# Editing a minibinder against a Toprim domain-containing protein

The target is a Toprim domain-containing protein from Nitrososphaerota.

Target sequence: MKEIVRYLNESCDEGAVILVEGVSDRKALLERGVKGKIITLHEFLRNFKTDIKGLKLITLLDLDREGENILRRIEEKYSTLLRLDNSARMRLRMTQRYKRGLRTIHQIFMPP

Starting binder: DNAELFRLVDEAARKRAAGDNEGFKAAVERAVDFLRRNPQYTNEDIRQVFYVLRQQAGQSPELRRLVEELERRLLAERQ

Here is the predicted structure of the unmutated complex.
């Protein structure tokens, strides 16, 4: 988890924005030490403008079936407009919390 | 234990961002070799790694084709 938080903070220092599904996920990331800009899915869909073309968007949607479906839709619509980055999501799938069955971002990032 | 895999994926990203496409190819090939040596990684793990590597290749048809071919070969070897 510390390595993933470091990756997120370094990416956001370089201008990336983190996309999560909901406010509980954002709260969990902030409490775990993520300091970058975190937007929810609702905020992203409501406020998207083409003036953010080329933005690096770190996709941290929930790791369940619904999150995968939402990610697929975002990729279909935005992959040529934004620089989508799934690296943190890939790393989360390899954690013990994921292997134990946790699937939502707020569950995976909960303190020990 | 995943640190070497993540280091190789990060190296690929850095090489690609720097315009060093040969360095990107080399890092991807090293990640493939690492995954071959570590059968504890599942096919789904491999698909997720290669999904990230395809994102890094971006709009380069050559680099995307390389990443896709290497994934296909690796998954076929595990059948």

All structures and binding outcomes here are computed predictions, not measurements.

## L5K/Q55E

In the starting binder, our first baseline, Leu5 rests against target Met94, and Gln55 hydrogen-bonds to the backbone of target Asn86. The variant seems, by prediction, to bind far less strongly and cannot be placed reliably. New charges may suit neither a greasy contact nor a backbone partner.

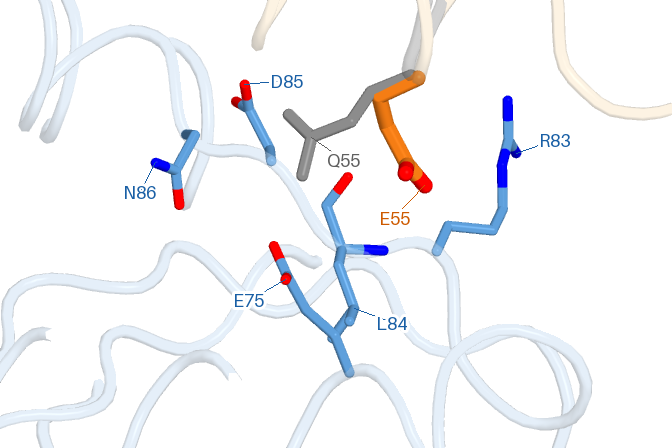
Q55E overlaid on the baseline pose near target Glu75 and Asn86, with the old side chain gray, the new one orange and target residues blue. Here and below, any dashes link polar atoms that lie close in one sampled model; the text goes by what most predictions agree on, which may be fewer bonds.

## F6Y/Q55L

Binder Phe6, in helix 1, lies against target Met90, Arg91 and Met94, while Gln55, in helix 3, holds the Asn86 backbone. Given these edits, binding is expected to fall far short of the baseline. Tyr6 keeps the ring contacts and adds target Glu3. Leu55 still meets Asn86 but cannot hydrogen-bond through its side chain, a plausible cost.

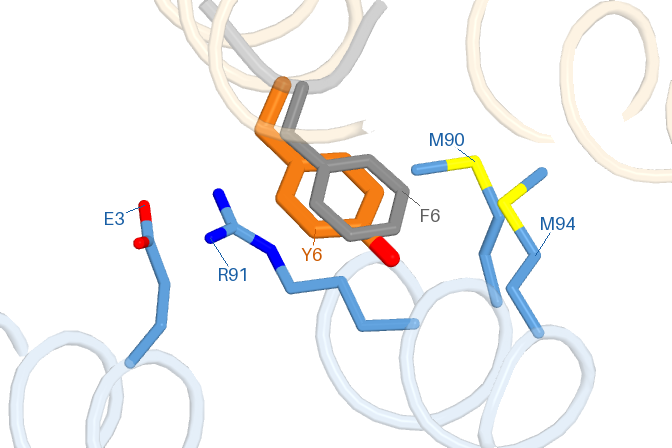
F6Y beside target Glu3, Met90, Arg91 and Met94.

## D10P/Y41F

Binder Asp10 forms a salt bridge with target Arg91, and loop residue Tyr41 grazes target Met94. The model suggests that the pair severely hinders recognition. No dependable arrangement emerges, perhaps because proline removes the charge and disrupts helix 1.

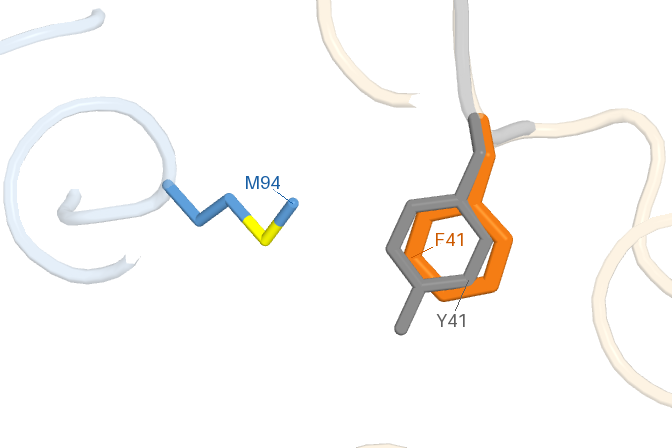
Y41F overlaid on the baseline pose near target Met94.

## F6L/D10L

Binder Phe6 and Asp10 both engage target Arg91, through packing and charge respectively. This pair is worth a look because it is predicted to impair binding greatly. The docking becomes uncertain. Leucines offer neither a flat ring nor an acid, so that arginine may be left poorly matched.

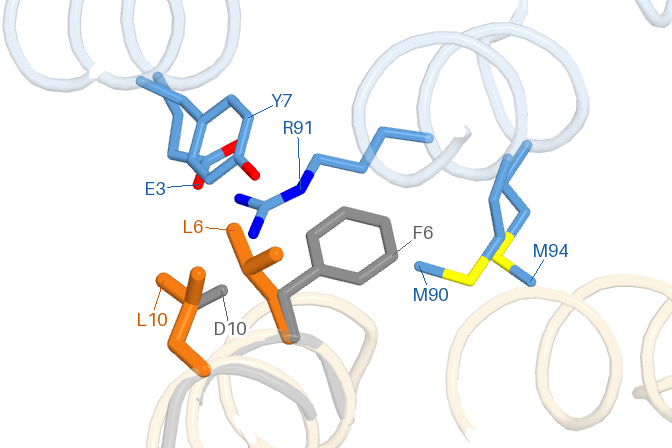
F6L/D10L overlaid on the baseline pose near target Met90, Arg91 and Met94.

## F6S/D45Y

Binder Phe6 and Asp45 contact target Met94 from helices 1 and 3. The computed call is much weaker binding than the baseline, with no trustworthy placement. Serine probably leaves the methionines uncovered, and tyrosine may crowd its site.

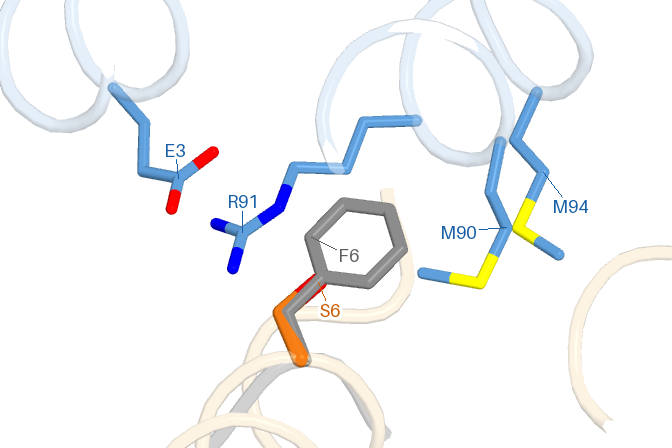
F6S overlaid on the baseline pose near target Met90, Arg91 and Met94.

## F6R/V9A

Binder Phe6 covers the patch around target Met90, while Val9 just brushes target Ser87 and Met90. Here the predicted consequence is that binding worsens sharply. The model cannot settle on a complex. Arginine may be repelled by target Arg91, and alanine offers less nonpolar surface.

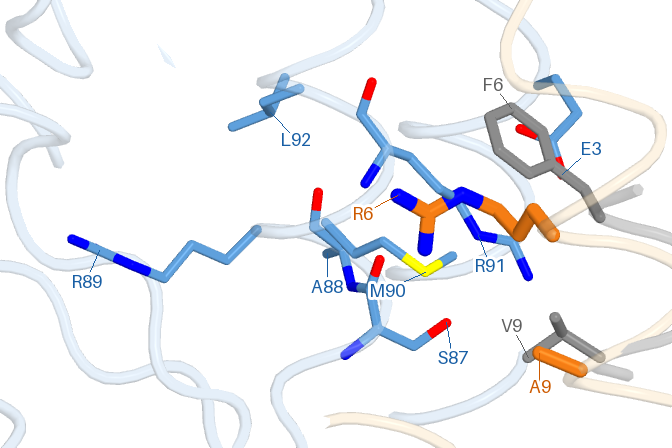
F6R/V9A overlaid on the baseline pose near target Ser87, Met90 and Arg91.

## V9K/D10Y

Binder Val9 sits at the edge of target Ser87 and Met90, next to Asp10 and its bridge to target Arg91. This variant appears in the model to bind far less strongly, and its position is unresolved. Adding a base while removing an acid likely suits this arginine-bearing stretch badly.

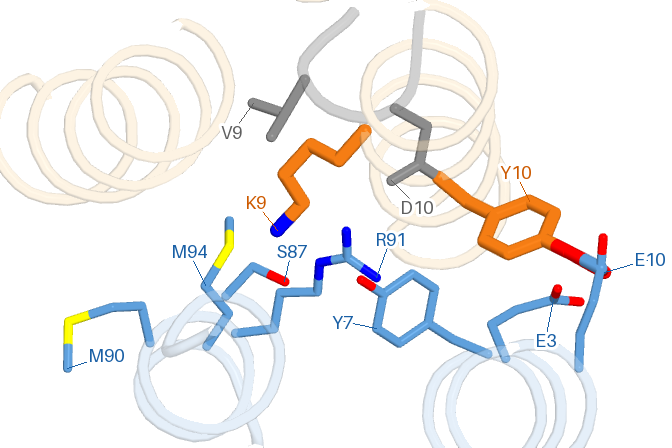
V9K/D10Y near target Ser87, Met90 and Arg91.

## Y41R/Q55V

Binder Tyr41 lightly touches target Met94, and Gln55 bonds to the target's Asn86 backbone. With these edits, binding is expected to fall short of the baseline. Arg41 finds no stable partner, Val55 only skims target Glu75, Leu84 and Asn86, and binder Tyr51 stops packing against Glu75. The missing backbone bond may again contribute.

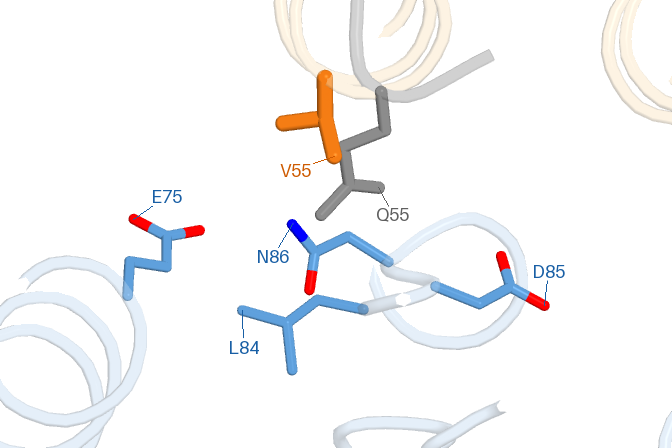
Q55V beside target Glu75, Leu84, Asp85 and Asn86.

## V49S/Y51E

In binder helix 3, Val49 contacts target Met90, while Tyr51 hydrogen-bonds to target Glu75 and leans on both it and Asn86. The model suggests that these edits hinder recognition. Ser49 scarcely reaches the methionines, and Glu51 puts an acid beside Glu75. Lost packing and repulsion probably outweigh the contacts gained by binder Tyr41 and Gln55.

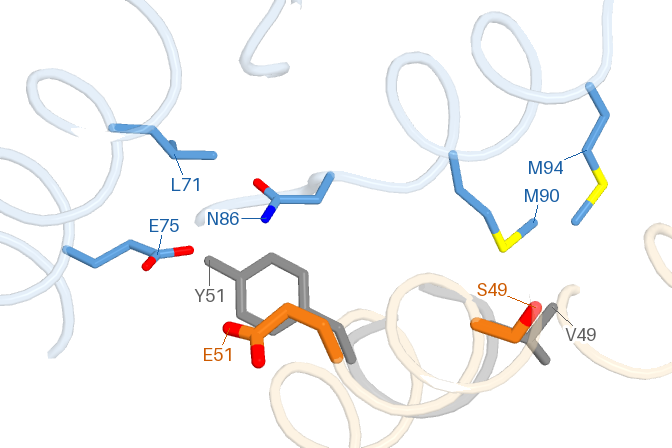
V49S/Y51E near target Glu75, Asn86, Met90 and Met94.

## L5F/Y41L

Binder Leu5 and, more faintly, Tyr41 touch target Met94. The pair merits a look for a large predicted drop in binding. With no reliable complex to inspect, the cause is unclear, but nonpolar character alone seems insufficient around this methionine.

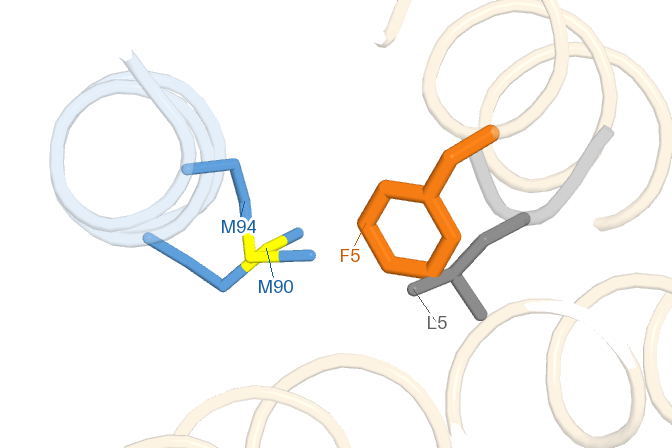
L5F near target Met90 and Met94.

## L5V/D10P

Both positions lie in binder helix 1, Leu5 against target Met94 and Asp10 paired with target Arg91. The predicted verdict is greatly weakened binding, without a credible docking. Valine is shorter than leucine, and proline again threatens both the helix and the salt bridge.

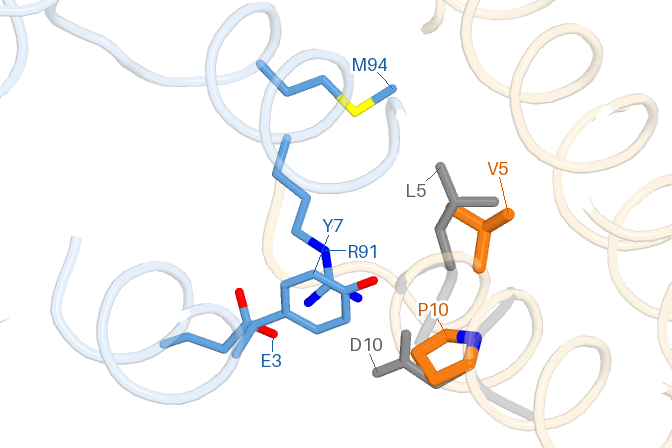
L5V/D10P overlaid on the baseline pose near target Arg91 and Met94.

## F6V/D10E

Binder Phe6 spans target Met90, Arg91 and Met94, with Asp10 supplying the arginine's countercharge. The computed consequence is far worse binding, and the placement is uncertain. Keeping an acid is not enough here: valine may cover too little, or the longer glutamate may fit poorly.

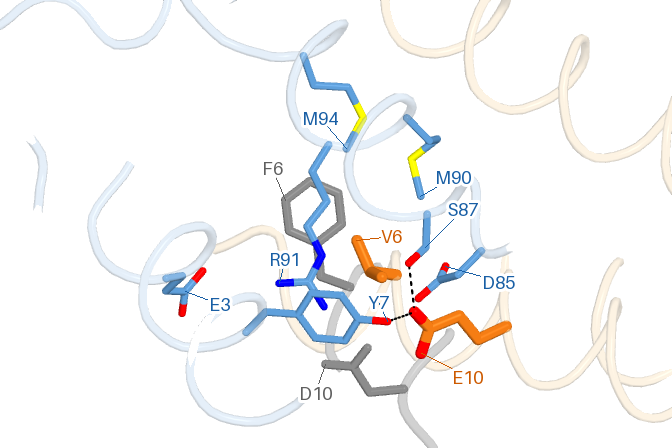
F6V/D10E near target Met90, Arg91 and Met94.

## Q48E/Y51R

Binder Gln48 lies against target Arg93, and Tyr51 hydrogen-bonds to target Glu75. The variant seems, by prediction, to bind more strongly and becomes the baseline.

Arg51 forms salt bridges with target Glu68 and Glu75 and contacts Leu71 and Asn86. Glu48 rests against target Met90 and Arg93. Each has a like charge nearby (target Arg89 for Arg51, Glu68 for Glu48), but the new bridges probably compensate. The two edits' contributions cannot be separated.

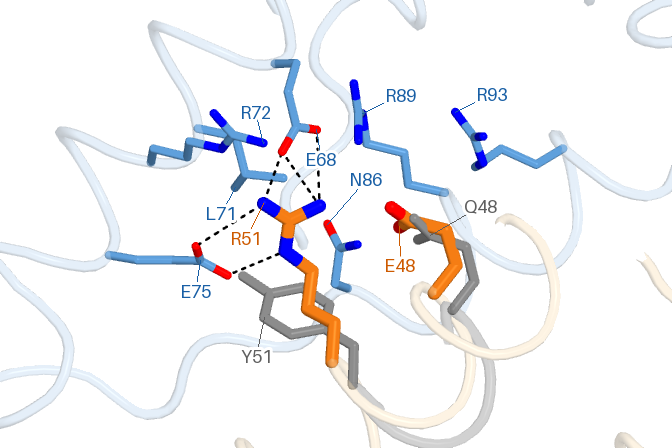
Q48E/Y51R among target Glu68, Leu71, Glu75, Asn86, Arg89 and Arg93.

## F6Y/R51E

Binder Phe6 covers the target's methionine patch, and Arg51 bridges target Glu68 and Glu75. Given these edits, the variant is expected to trail the baseline. Tyr6 again adds target Glu3. Glu51 pairs with target Arg72, and binder Glu48 with Arg93, but Glu51 also sits near Glu75. Both variants with glutamate at 51 fare worse, suggesting this site prefers a positive charge.

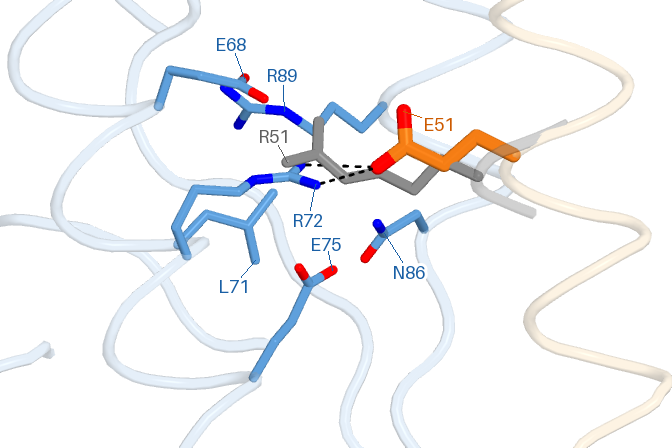
R51E beside target Glu68, Arg72 and Glu75.

## N2H/V49I

In the baseline, binder Asn2 touches target Met94 and hydrogen-bonds to its backbone, while Val49 meets target Met90. The model suggests that the pair enhances recognition, and both edits carry forward.

His2 keeps the Met94 contact without the hydrogen bond, Ile49 stays on Met90, and binder Leu5 loses Met94. Binder Asp45 gains a salt bridge to target Arg93, while Glu48 gains one to Arg89 and a hydrogen bond to Asn86. The larger side chains may seat helix 3 better, making the benefit partly indirect.

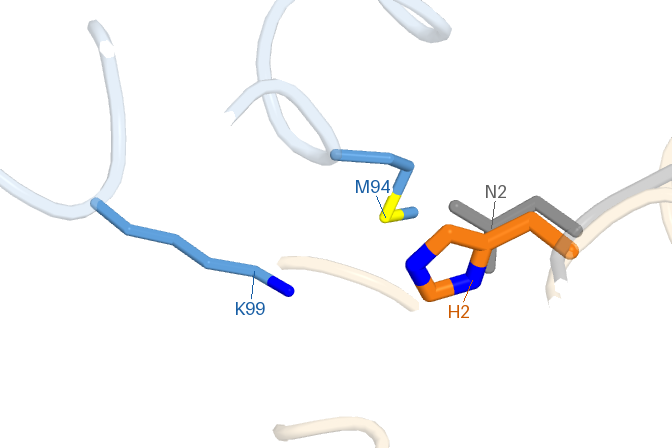
N2H near target Met94 and Lys99.

## F6L/T42S

Binder Phe6 contacts target Met90, Arg91 and Met94, and loop residue Thr42 grazes target Arg93. The pair is worth a look because predicted binding hardly moves, so the baseline stays.

Ser42 still grazes Arg93, and Leu6 keeps Arg91 and Met94 but loses Met90. Binder Tyr41 and Asp45 slip off Met94, and Gln55 gains a hydrogen bond to target Asn86 as Glu48 loses one. Leucine at 6 seems tolerable in this setting.

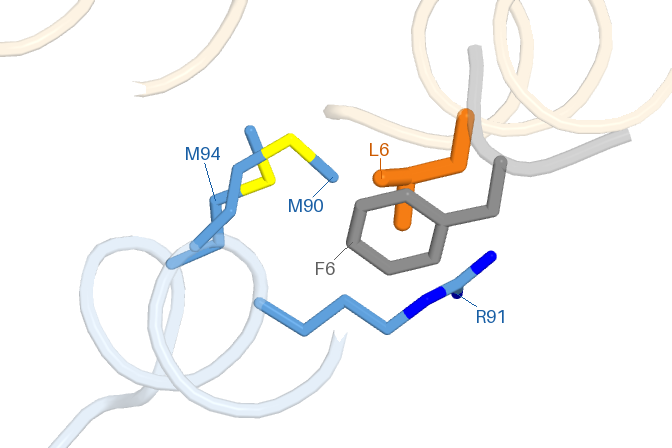
F6L beside target Met90, Arg91 and Met94.

## F6L/Y41F

Binder Phe6 and Tyr41 both press against target Met94 in the baseline. The computed call is weaker binding. Leu6 and the helix 3 contacts shift as in the previous variant, and Phe41 only skims Met94. Since the variants share F6L, the difference suggests that Tyr41's hydroxyl matters, or that Ser42 offsets a cost of leucine.

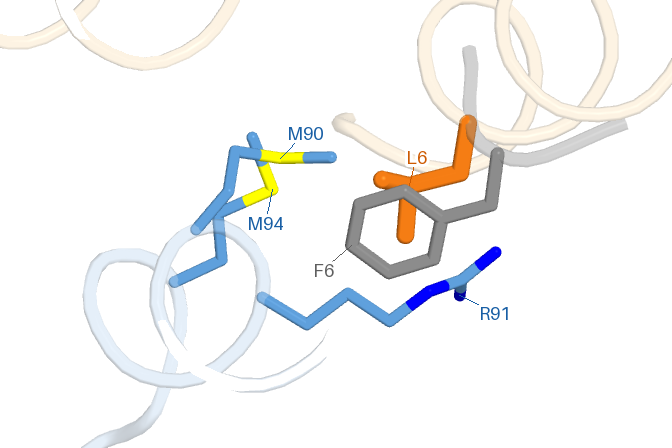
F6L with target Met90, Arg91 and Met94.

## V9I/S60N

Binder Val9 brushes target Met90, and loop residue Ser60 has no lasting target contact. The predicted consequence is that binding improves, so both edits are kept. Ile9 still only brushes Met90 and Asn60 gains no partner, so the contacts do not explain the gain.

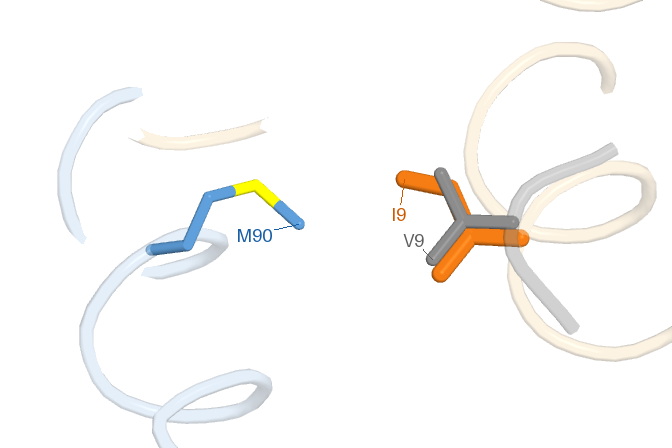
V9I near target Met90.

## The resulting binder

The best design overall carries N2H/V9I/Q48E/V49I/Y51R/S60N. It has a confidently modelled interface and is predicted to bind far better than the start.

Final binder: DHAELFRLIDEAARKRAAGDNEGFKAAVERAVDFLRRNPQYTNEDIREIFRVLRQQAGQNPELRRLVEELERRLLAERQ

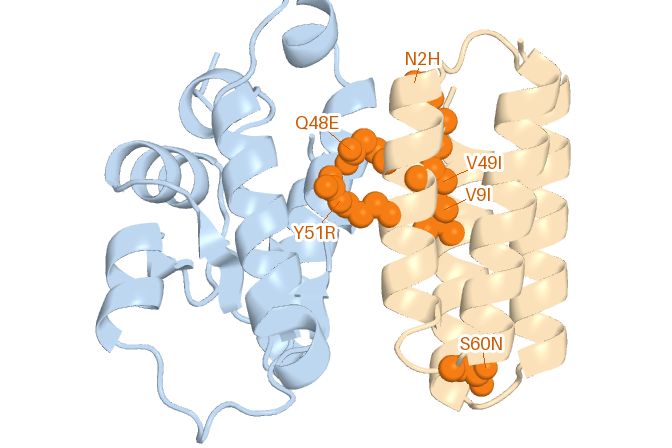
The whole final complex, with the target pale blue, the binder pale orange and side chains that differ from the start as orange spheres.

## What this target wants from a binder

The predictions favor nonpolar cover for target Met90 and Met94. Binder Phe6 spans both, Ile49 and Val52 meet Met90, and His2 and Tyr41 meet Met94. Position 6 seems to need hydrophobic bulk, with leucine tolerated in one setting.

Around that patch, they favor matched charges: binder Asp10 for target Arg91, Glu44 and Asp45 for Arg93, Glu48 for Arg89, and Arg51 for Glu68 and Glu75. Binder Gln55 adds a hydrogen bond to the target's Asn86 backbone.

They argue against small or charged residues at binder position 6, proline in helix 1, serine at 49, an acid at 51, and replacing Leu5, Asp10, Tyr41 or Gln55. Every variant pairs two edits, so these single-position preferences remain inferences.